Mutations in a minibinder against a phage thymidylate synthase

The target was the probable flavin-dependent thymidylate synthase of a Mycobacterium phage.

Target sequence: MKVQLIASTILEDPSWAGTDYVGDDETVTSADELAEFAGRNCYLSFDRPNPKTRENVDYLNHILDVGHESVLEHSSATFYIEASRSVLTELERHRHLSFSVVSQRYVDPTELGIHVPPAFTELSGSDADKAKEVLLDVQSFAQEAYEYLVHIFSDAGFPRKKAREAARAVLPNMTNSPMVVTGNHRAWRYVIKNRWHEAADAEIRELAGELLRQLREIAPNTYQDIPTEPYSYGG

Starting binder sequence: MKEFDRLLEQARQAPRKELLDKEYAALLLAHATRIALGEAYWAGEISKEEQARLKAEAQRKYREIVDAVPELMERRAQ

In silico complex, binder last:
Amino acid sequence: MKVQLIASTILEDPSWAGTDYVGDDETVTSADELAEFAGRNCYLSFDRPNPKTRENVDYLNHILDVGHESVLEHSSATFYIEASRSVLTELERHRHLSFSVVSQRYVDPTELGIHVPPAFTELSGSDADKAKEVLLDVQSFAQEAYEYLVHIFSDAGFPRKKAREAARAVLPNMTNSPMVVTGNHRAWRYVIKNRWHEAADAEIRELAGELLRQLREIAPNTYQDIPTEPYSYGG
Amino acid sequence: MKEFDRLLEQARQAPRKELLDKEYAALLLAHATRIALGEAYWAGEISKEEQARLKAEAQRKYREIVDAVPELMERRAQ
């Protein structure tokens, strides 16, 4: 699995707005500061009148506590992701993300590789070896079947795109699906709350953990309330 | 592995209408070979490293046949 932050929103200069807002903490990232600016605009509190919420971390803690997360929508992050078709299918259920995904109709998927499900590493001894052997043997046969089916449909006069469209039916869910995914920080928080969870499939939970690690680097105060361990069932 | 070489030679000599049958036979041979190598490992007849090496060799020989078939079909269609 590959997860790489490749773009994020940069705050220019909030003083250009001509308010009494002062960005005086150089340790505050663009994403965290933009969220504060937006929140203070809603209540005209640019001058930070409440001492308990004067600092960015404390202000955003209050925003998160009261659920005023719409202010997190002004800053975005874009990731390059290499993950399975299974993960892509689950991630695409999050309606507020934007996707650019490899097309199995235009690209030969036999060269994309696979993602072994995390559960395979939890096996021990000969069971681990047998399970992985079966998985890899199925992958090899599926790739060979795919190529054979492409040749069958091509010989029957189908265009390459149509031959690939039909043949991809034999490819396993573990096939790599490279993607570019963009979301705002409210959208990414929703992904993490649902997928950084004991109930989530292990593979998308692994993705959520890596997303969280990188999102905290660019927006530490926006993600201050997210636990270091996955969310658990309620007690 | 000699059976892969035999199939490739048969494909080189086969008429166009039989070339996809040779590819189908290569597909089945690759699958049967992986099963046999799995059995040999679990029977203690080969090491895990030797099993992996032989599976890679079988895949390479299968690839030679699969890559040859479309080229032969194109040439013989002219």

All structures and effects described here came from computational prediction, and none was measured.

The first candidate introduced L27I into the binder's second helix, and the predicted affinity was about the same. Leu27 lay against the target's Phe141, Glu144 and Tyr148, and isoleucine, equally large and hydrophobic, reached the same residues. Some contacts elsewhere dropped out at little apparent cost, including the hydrogen bond from binder Trp42 to target Glu133. The starting design remained the parent sequence.

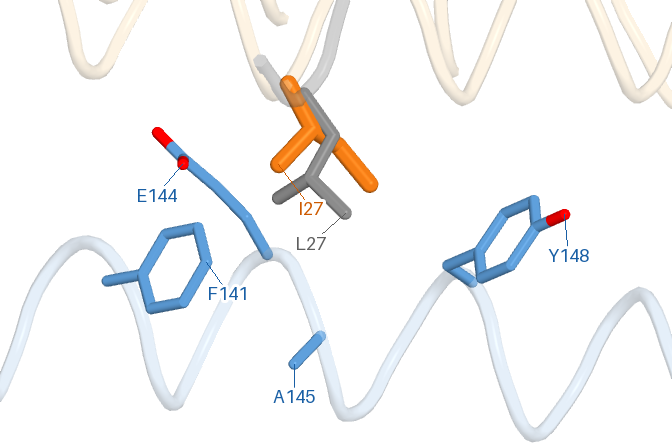
L27I is shown with target Phe141, Glu144, Ala145 and Tyr148, with the old side chain in gray, the new one in orange and target residues in blue. The close-ups each come from a single predicted structure, whose polar contacts are dashed; the discussion ignores those that don't recur across predictions.

Modelled engagement of the target by the Y24V variant waned sharply. Tyr24, on the binder's second helix, had rested against target Tyr148, and with valine the binder could not be placed reliably. A short, branched side chain probably could not replace the contact between aromatic rings, and valine also suits a helix poorly. Tyrosine stayed.

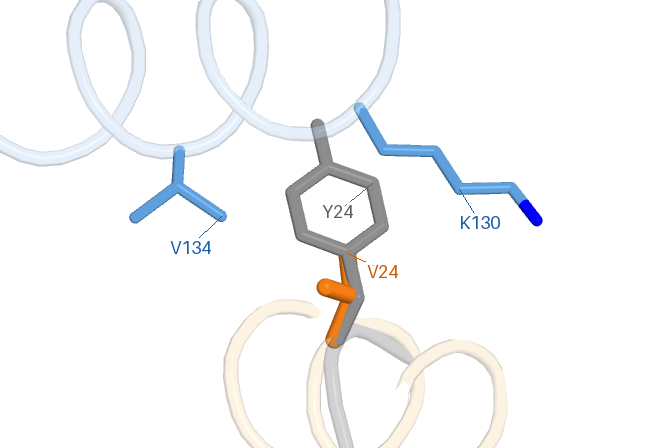
Y24V is shown with target Lys130 and Val134, with the old binder laid onto the new pose.

K48Y was predicted to weaken binding and was set aside. Lys48, on the binder's third helix, had formed a salt bridge with target Asp129, which a neutral tyrosine cannot do. That loss was a plausible cause, although the variant's pose was too uncertain to show where the ring went.

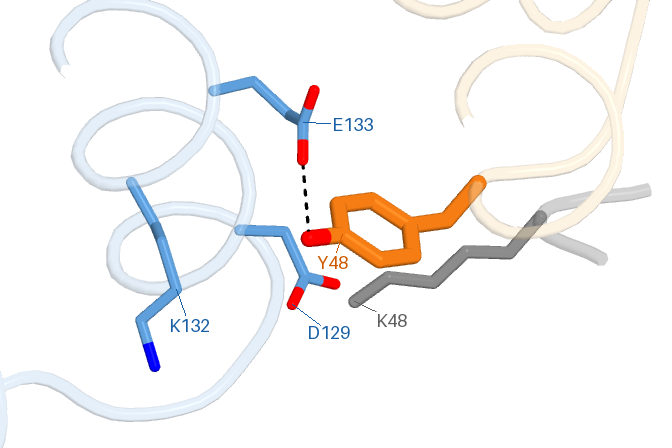
K48Y is shown with target Asp129, Lys132 and Glu133.

Following L27K, the computed complex was far less stable. No dependable pose emerged, but the mutation put a charge where leucine had sat against the target's Phe141 and Tyr148. Since isoleucine had been tolerated, the likely problem was the cost of burying lysine among those rings, even with target Glu144 nearby. The parent sequence was unchanged.

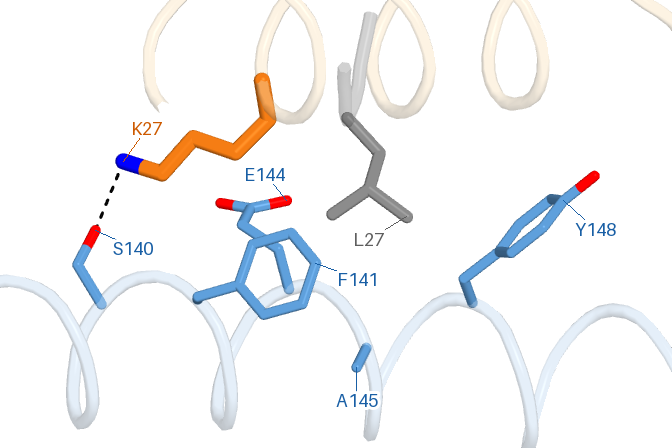
L27K is shown with target Ser140, Phe141, Glu144, Ala145 and Tyr148.

Placed in the binder's third helix, P70I gave a greatly improved predicted affinity. Proline and isoleucine both leaned on target His151, so the contacts alone did not explain the gain. Isoleucine may have covered the histidine ring better, or removing proline may have let the helix form more regularly. This candidate became the parent sequence.

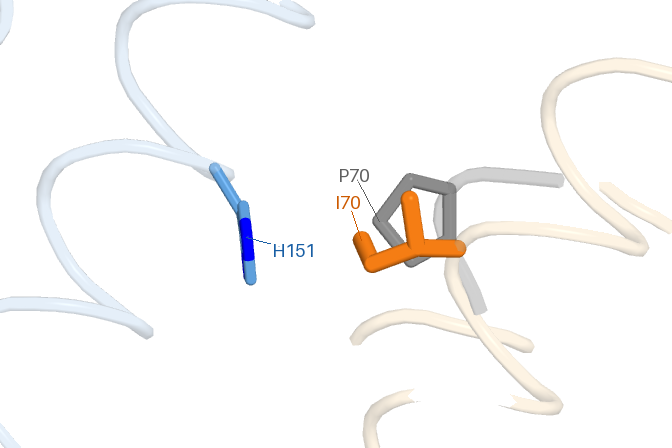
P70I is shown with target His151.

With H31F, R34L and Y41N together, predicted engagement fell steeply, and the candidate was dropped. On the binder's second helix, His31 had touched target Phe141 and Tyr41 had grazed target Asp129, while Arg34 had lain along target Asp137 and Ser140 and formed a salt bridge with Glu144. The variant had no trustworthy pose. Removing arginine from such acidic surroundings was an obvious suspect, but the mutations could not be judged separately.

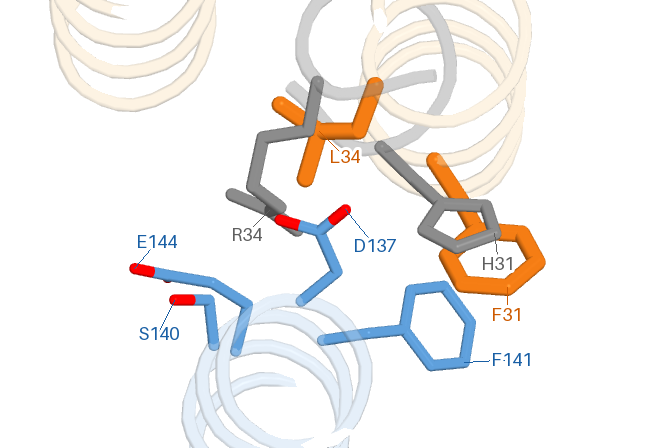
R34L and H31F are shown with target Asp137, Ser140, Phe141 and Glu144.

In the calculations, K55V was predicted to weaken binding. From the binder's third helix, Lys55 had paired with the target's Glu133 and Asp137. Valine, short and uncharged, made no lasting contact, and binder Arg34 also lost its packing against Asp137. The acidic pair appeared to favor a long, positive side chain, and lysine was retained.

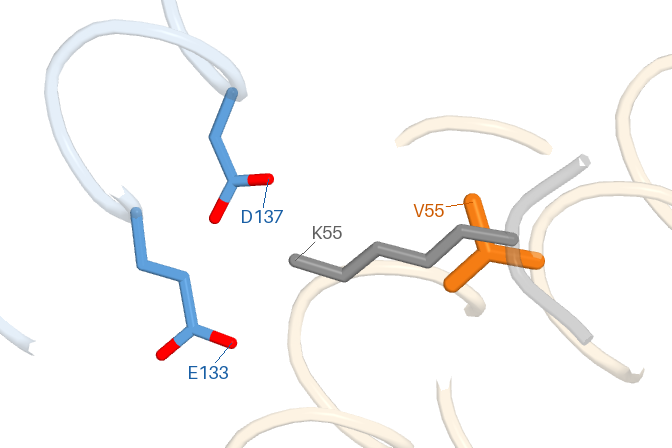
K55V is shown with target Glu133 and Asp137.

After L27A, W42Q and K55R were made together, the modelled complex was more stable. In the parent sequence, binder Leu27 had packed against target Phe141, Glu144 and Ala145. Alanine only brushed Phe141 and Glu144, but binder Tyr24 and Leu28 now reached Phe141, perhaps because the smaller residue made room. Binder Gln42 kept only the contact with target Lys130, giving up the tryptophan's packing against Ser126 and Asp129 and its hydrogen bond to Glu133. Binder Arg55 preserved the salt bridges to target Glu133 and Asp137. This comparison could not credit any one mutation, and all three passed into the new parent sequence.

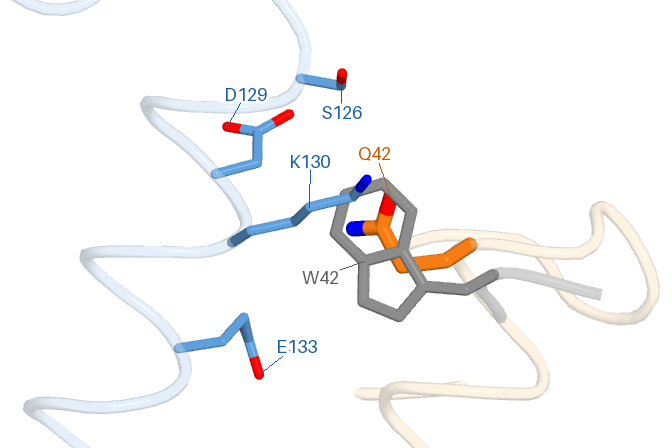
W42Q is shown with target Ser126, Asp129, Lys130 and Glu133.

Introducing Q10E, A30H and M73L left the predicted affinity essentially conserved. Binder position 10, on the first helix, had no steady contact with the target in either form. Binder Ala30 had only skimmed target Glu144, whereas histidine packed against it and hydrogen-bonded to it, and binder Arg34 switched its salt bridge from Glu144 to Asp137. Meanwhile, binder Leu73 scarcely reached target Asp155, where methionine had rested, and the binder lost the Gln42 contact with target Lys130 and the Gln51 hydrogen bond to target Glu133. Gains and losses may have cancelled, and the parent sequence stood.

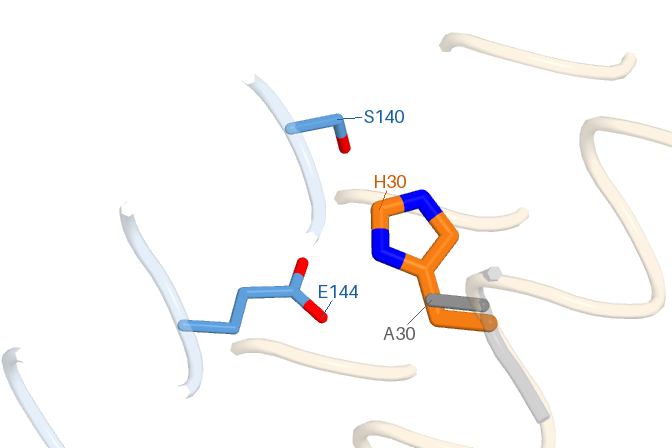
A30H is shown with target Ser140 and Glu144.

Computed engagement by the variant carrying A30K, H31M and V66N was much diminished. Binder His31 had lain against target Asp137 and Phe141. The other two binder positions had made only glancing contact, Ala30 with target Glu144 and Val66 with target Glu147 and His151. Lysine beside a glutamate might have looked attractive, but without a reliable pose the cause of the loss could not be traced. None of the mutations was kept.

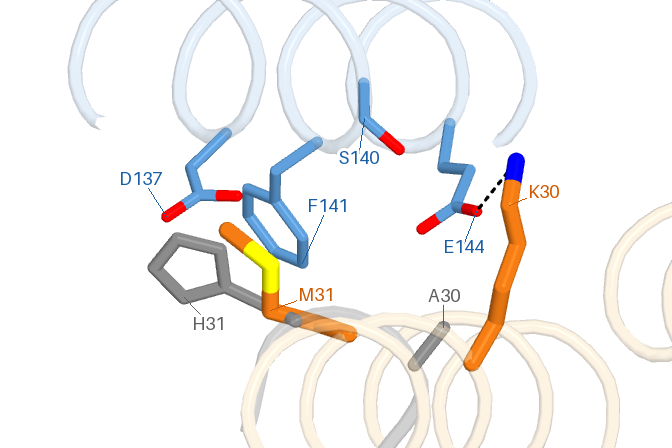
H31M and A30K are shown with target Asp137, Ser140, Phe141 and Glu144.

Y62M, on the binder's third helix, was predicted to weaken binding greatly. Methionine still lay against target Glu144, as tyrosine had, but that glutamate exchanged its salt bridge with binder Arg34 for one with binder Arg63. Added packing, of binder Ala27 against Glu144 and binder Arg55 against target Glu133, did not compensate. The rigid ring may have organized the charged groups around Glu144 in a way that flexible methionine could not. Tyr62 was retained.

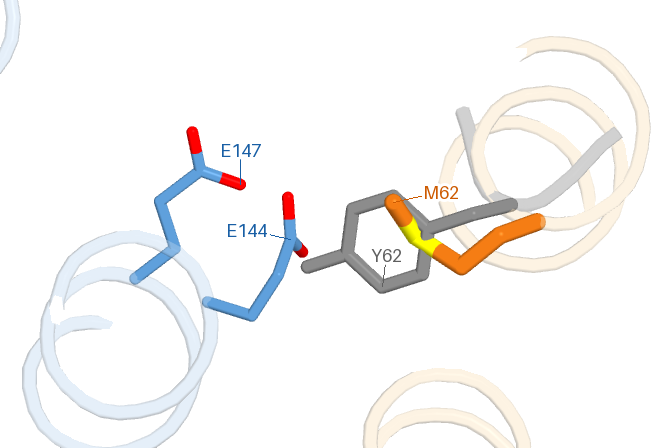
Y62M is shown with target Glu144 and Glu147.

Following A27L, L28R and Y62M, the predicted complex was far less stable, and the candidate was discarded. Binder Leu27 regained target Phe141, Glu144 and Ala145, but binder Tyr24 lost Phe141, and binder Arg28 made no consistent contact where leucine had touched that ring. Binder Met62 still met Glu144, while binder Arg34 left Glu144 for target Asp137 and Leu136, and binder Gln42 came off target Lys130. Y62M had been very costly alone and could have accounted for the result, leaving the effects of the other mutations unclear.

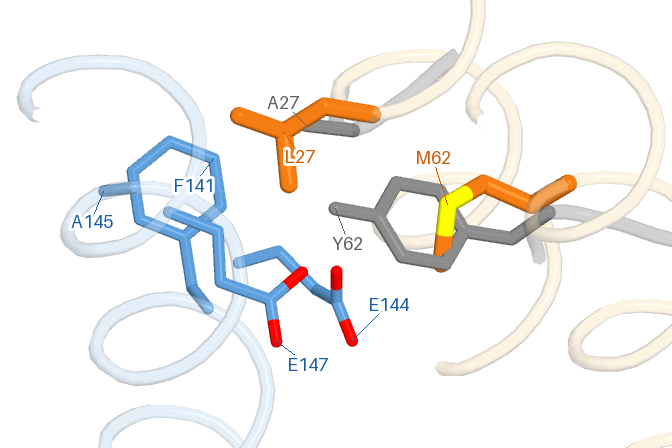
A27L and Y62M are shown with target Phe141, Glu144, Ala145 and Glu147.

Introduced into the binder, A30Y severely compromised the predicted affinity. Alanine had sat just within reach of target Glu144, and the tyrosine variant could not be positioned with confidence. Histidine had been accommodated here alongside other mutations, so a ring as such did not seem to be excluded, but the longer tyrosine may have crowded the interface. Alanine stayed.

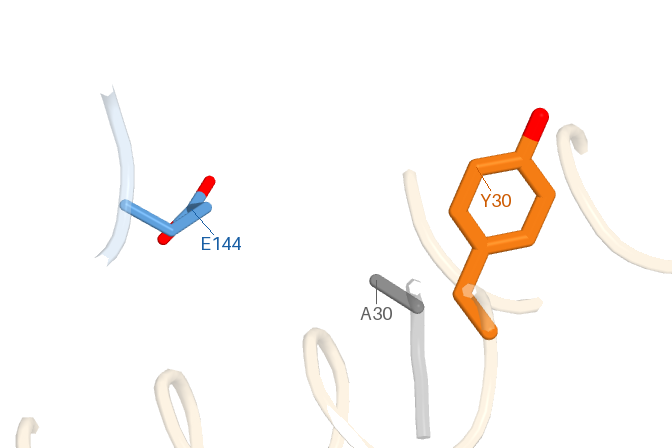
A30Y is shown with target Glu144.

Predicted engagement of the target by the I70E variant declined. Glutamate kept the isoleucine's contact with target His151 and even added a hydrogen bond to it, but it brought a negative charge close to target Glu147. Binder Glu23 also lost its contact with target Tyr148. Repulsion probably outweighed the new bond, and the parent sequence kept Ile70.

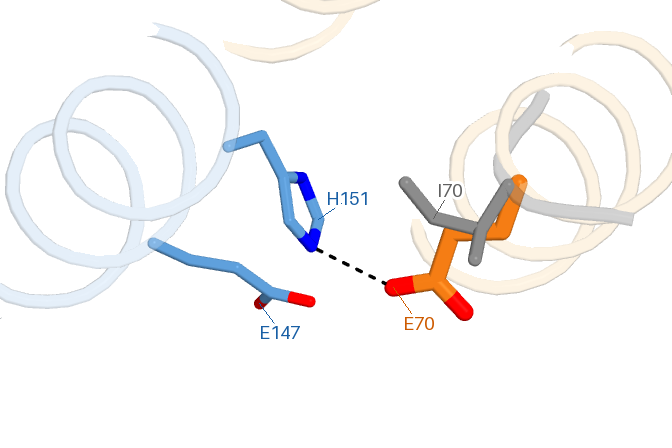
I70E is shown with target Glu147 and His151.

Q42W was predicted to strengthen binding slightly. Where glutamine had touched only target Lys130, the restored tryptophan spread across Ser126, Asp129 and Lys130 and hydrogen-bonded to Glu133, as suits a broad ring with an NH donor. This suggested that the earlier gain from three mutations had come from L27A, K55R or both, despite W42Q. The candidate became the parent sequence.

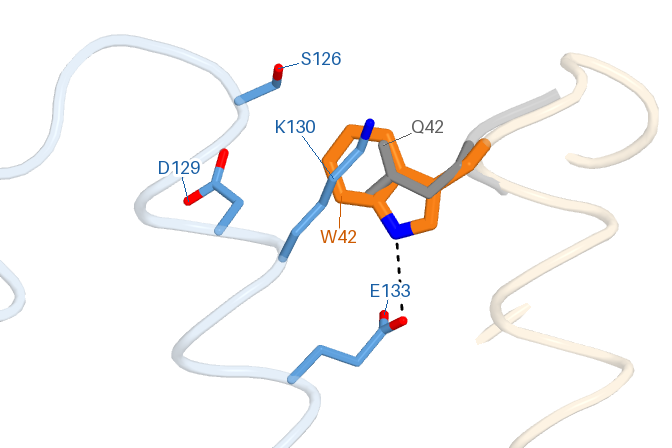
Q42W is shown with target Ser126, Asp129, Lys130 and Glu133.

After H31M, the modelled complex was slightly less stable, and histidine was kept. Methionine touched target Asp137 and Phe141 just as histidine had, so the contacts did not explain the difference, though a polar ring may better suit a site between a carboxylate and a phenyl group. So mild a loss suggested that H31M alone had not caused the large decline seen with A30K and V66N.

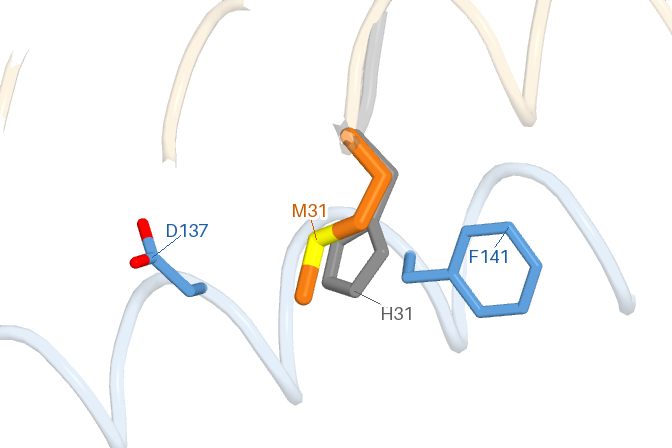
H31M is shown with target Asp137 and Phe141.

The best design overall was the candidate with Trp42 restored, which differed from the start by L27A, K55R and P70I. It was predicted to bind far better than the starting design, with moderate confidence in its modelled interface.

Final binder sequence: MKEFDRLLEQARQAPRKELLDKEYAAALLAHATRIALGEAYWAGEISKEEQARLRAEAQRKYREIVDAVIELMERRAQ

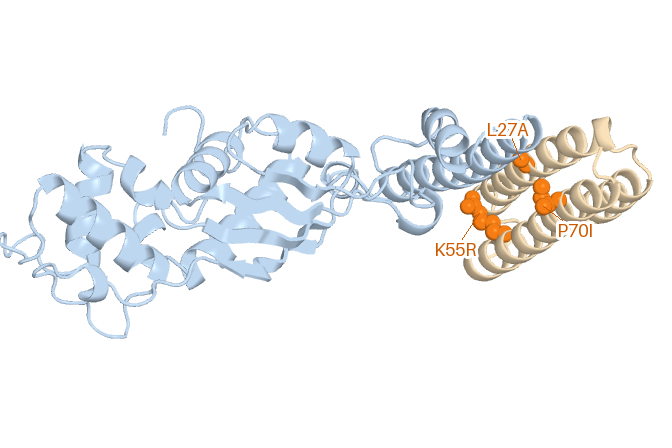
The whole final complex is shown with the target in pale blue, the binder in pale orange and the side chains that differ from the start as orange spheres.

Taken together, the predictions favored a binder whose second and third helices matched the acidic and aromatic patches on the target's helical surface from Ser126 to Asp155. The target's acids were met by long, positive binder side chains: lysine or arginine at position 55 for Glu133 and Asp137, Arg34 for Glu144, and the untested Arg63 and Arg16 for Glu147 and Asp155, respectively. Binder Lys48 was also preferred to tyrosine, although its salt bridge was not among the final contacts. Against target Phe141 and Tyr148, the favored binder arrangement was Tyr24, Leu28 and His31 around a nonpolar position 27, where alanine sufficed in the company of Arg55. The predictions strongly preferred binder Tyr62 to methionine beside target Glu144 and binder Ile70 to proline beside target His151, with a slight preference for binder Trp42 near target Lys130.

On the binder, the predictions argued against replacing the tyrosines at 24 and 62 with smaller nonaromatic residues, removing the positive charge at 48 or 55, putting lysine at 27, placing a residue as large as tyrosine at 30, or setting an acid at 70 next to the target's Glu147.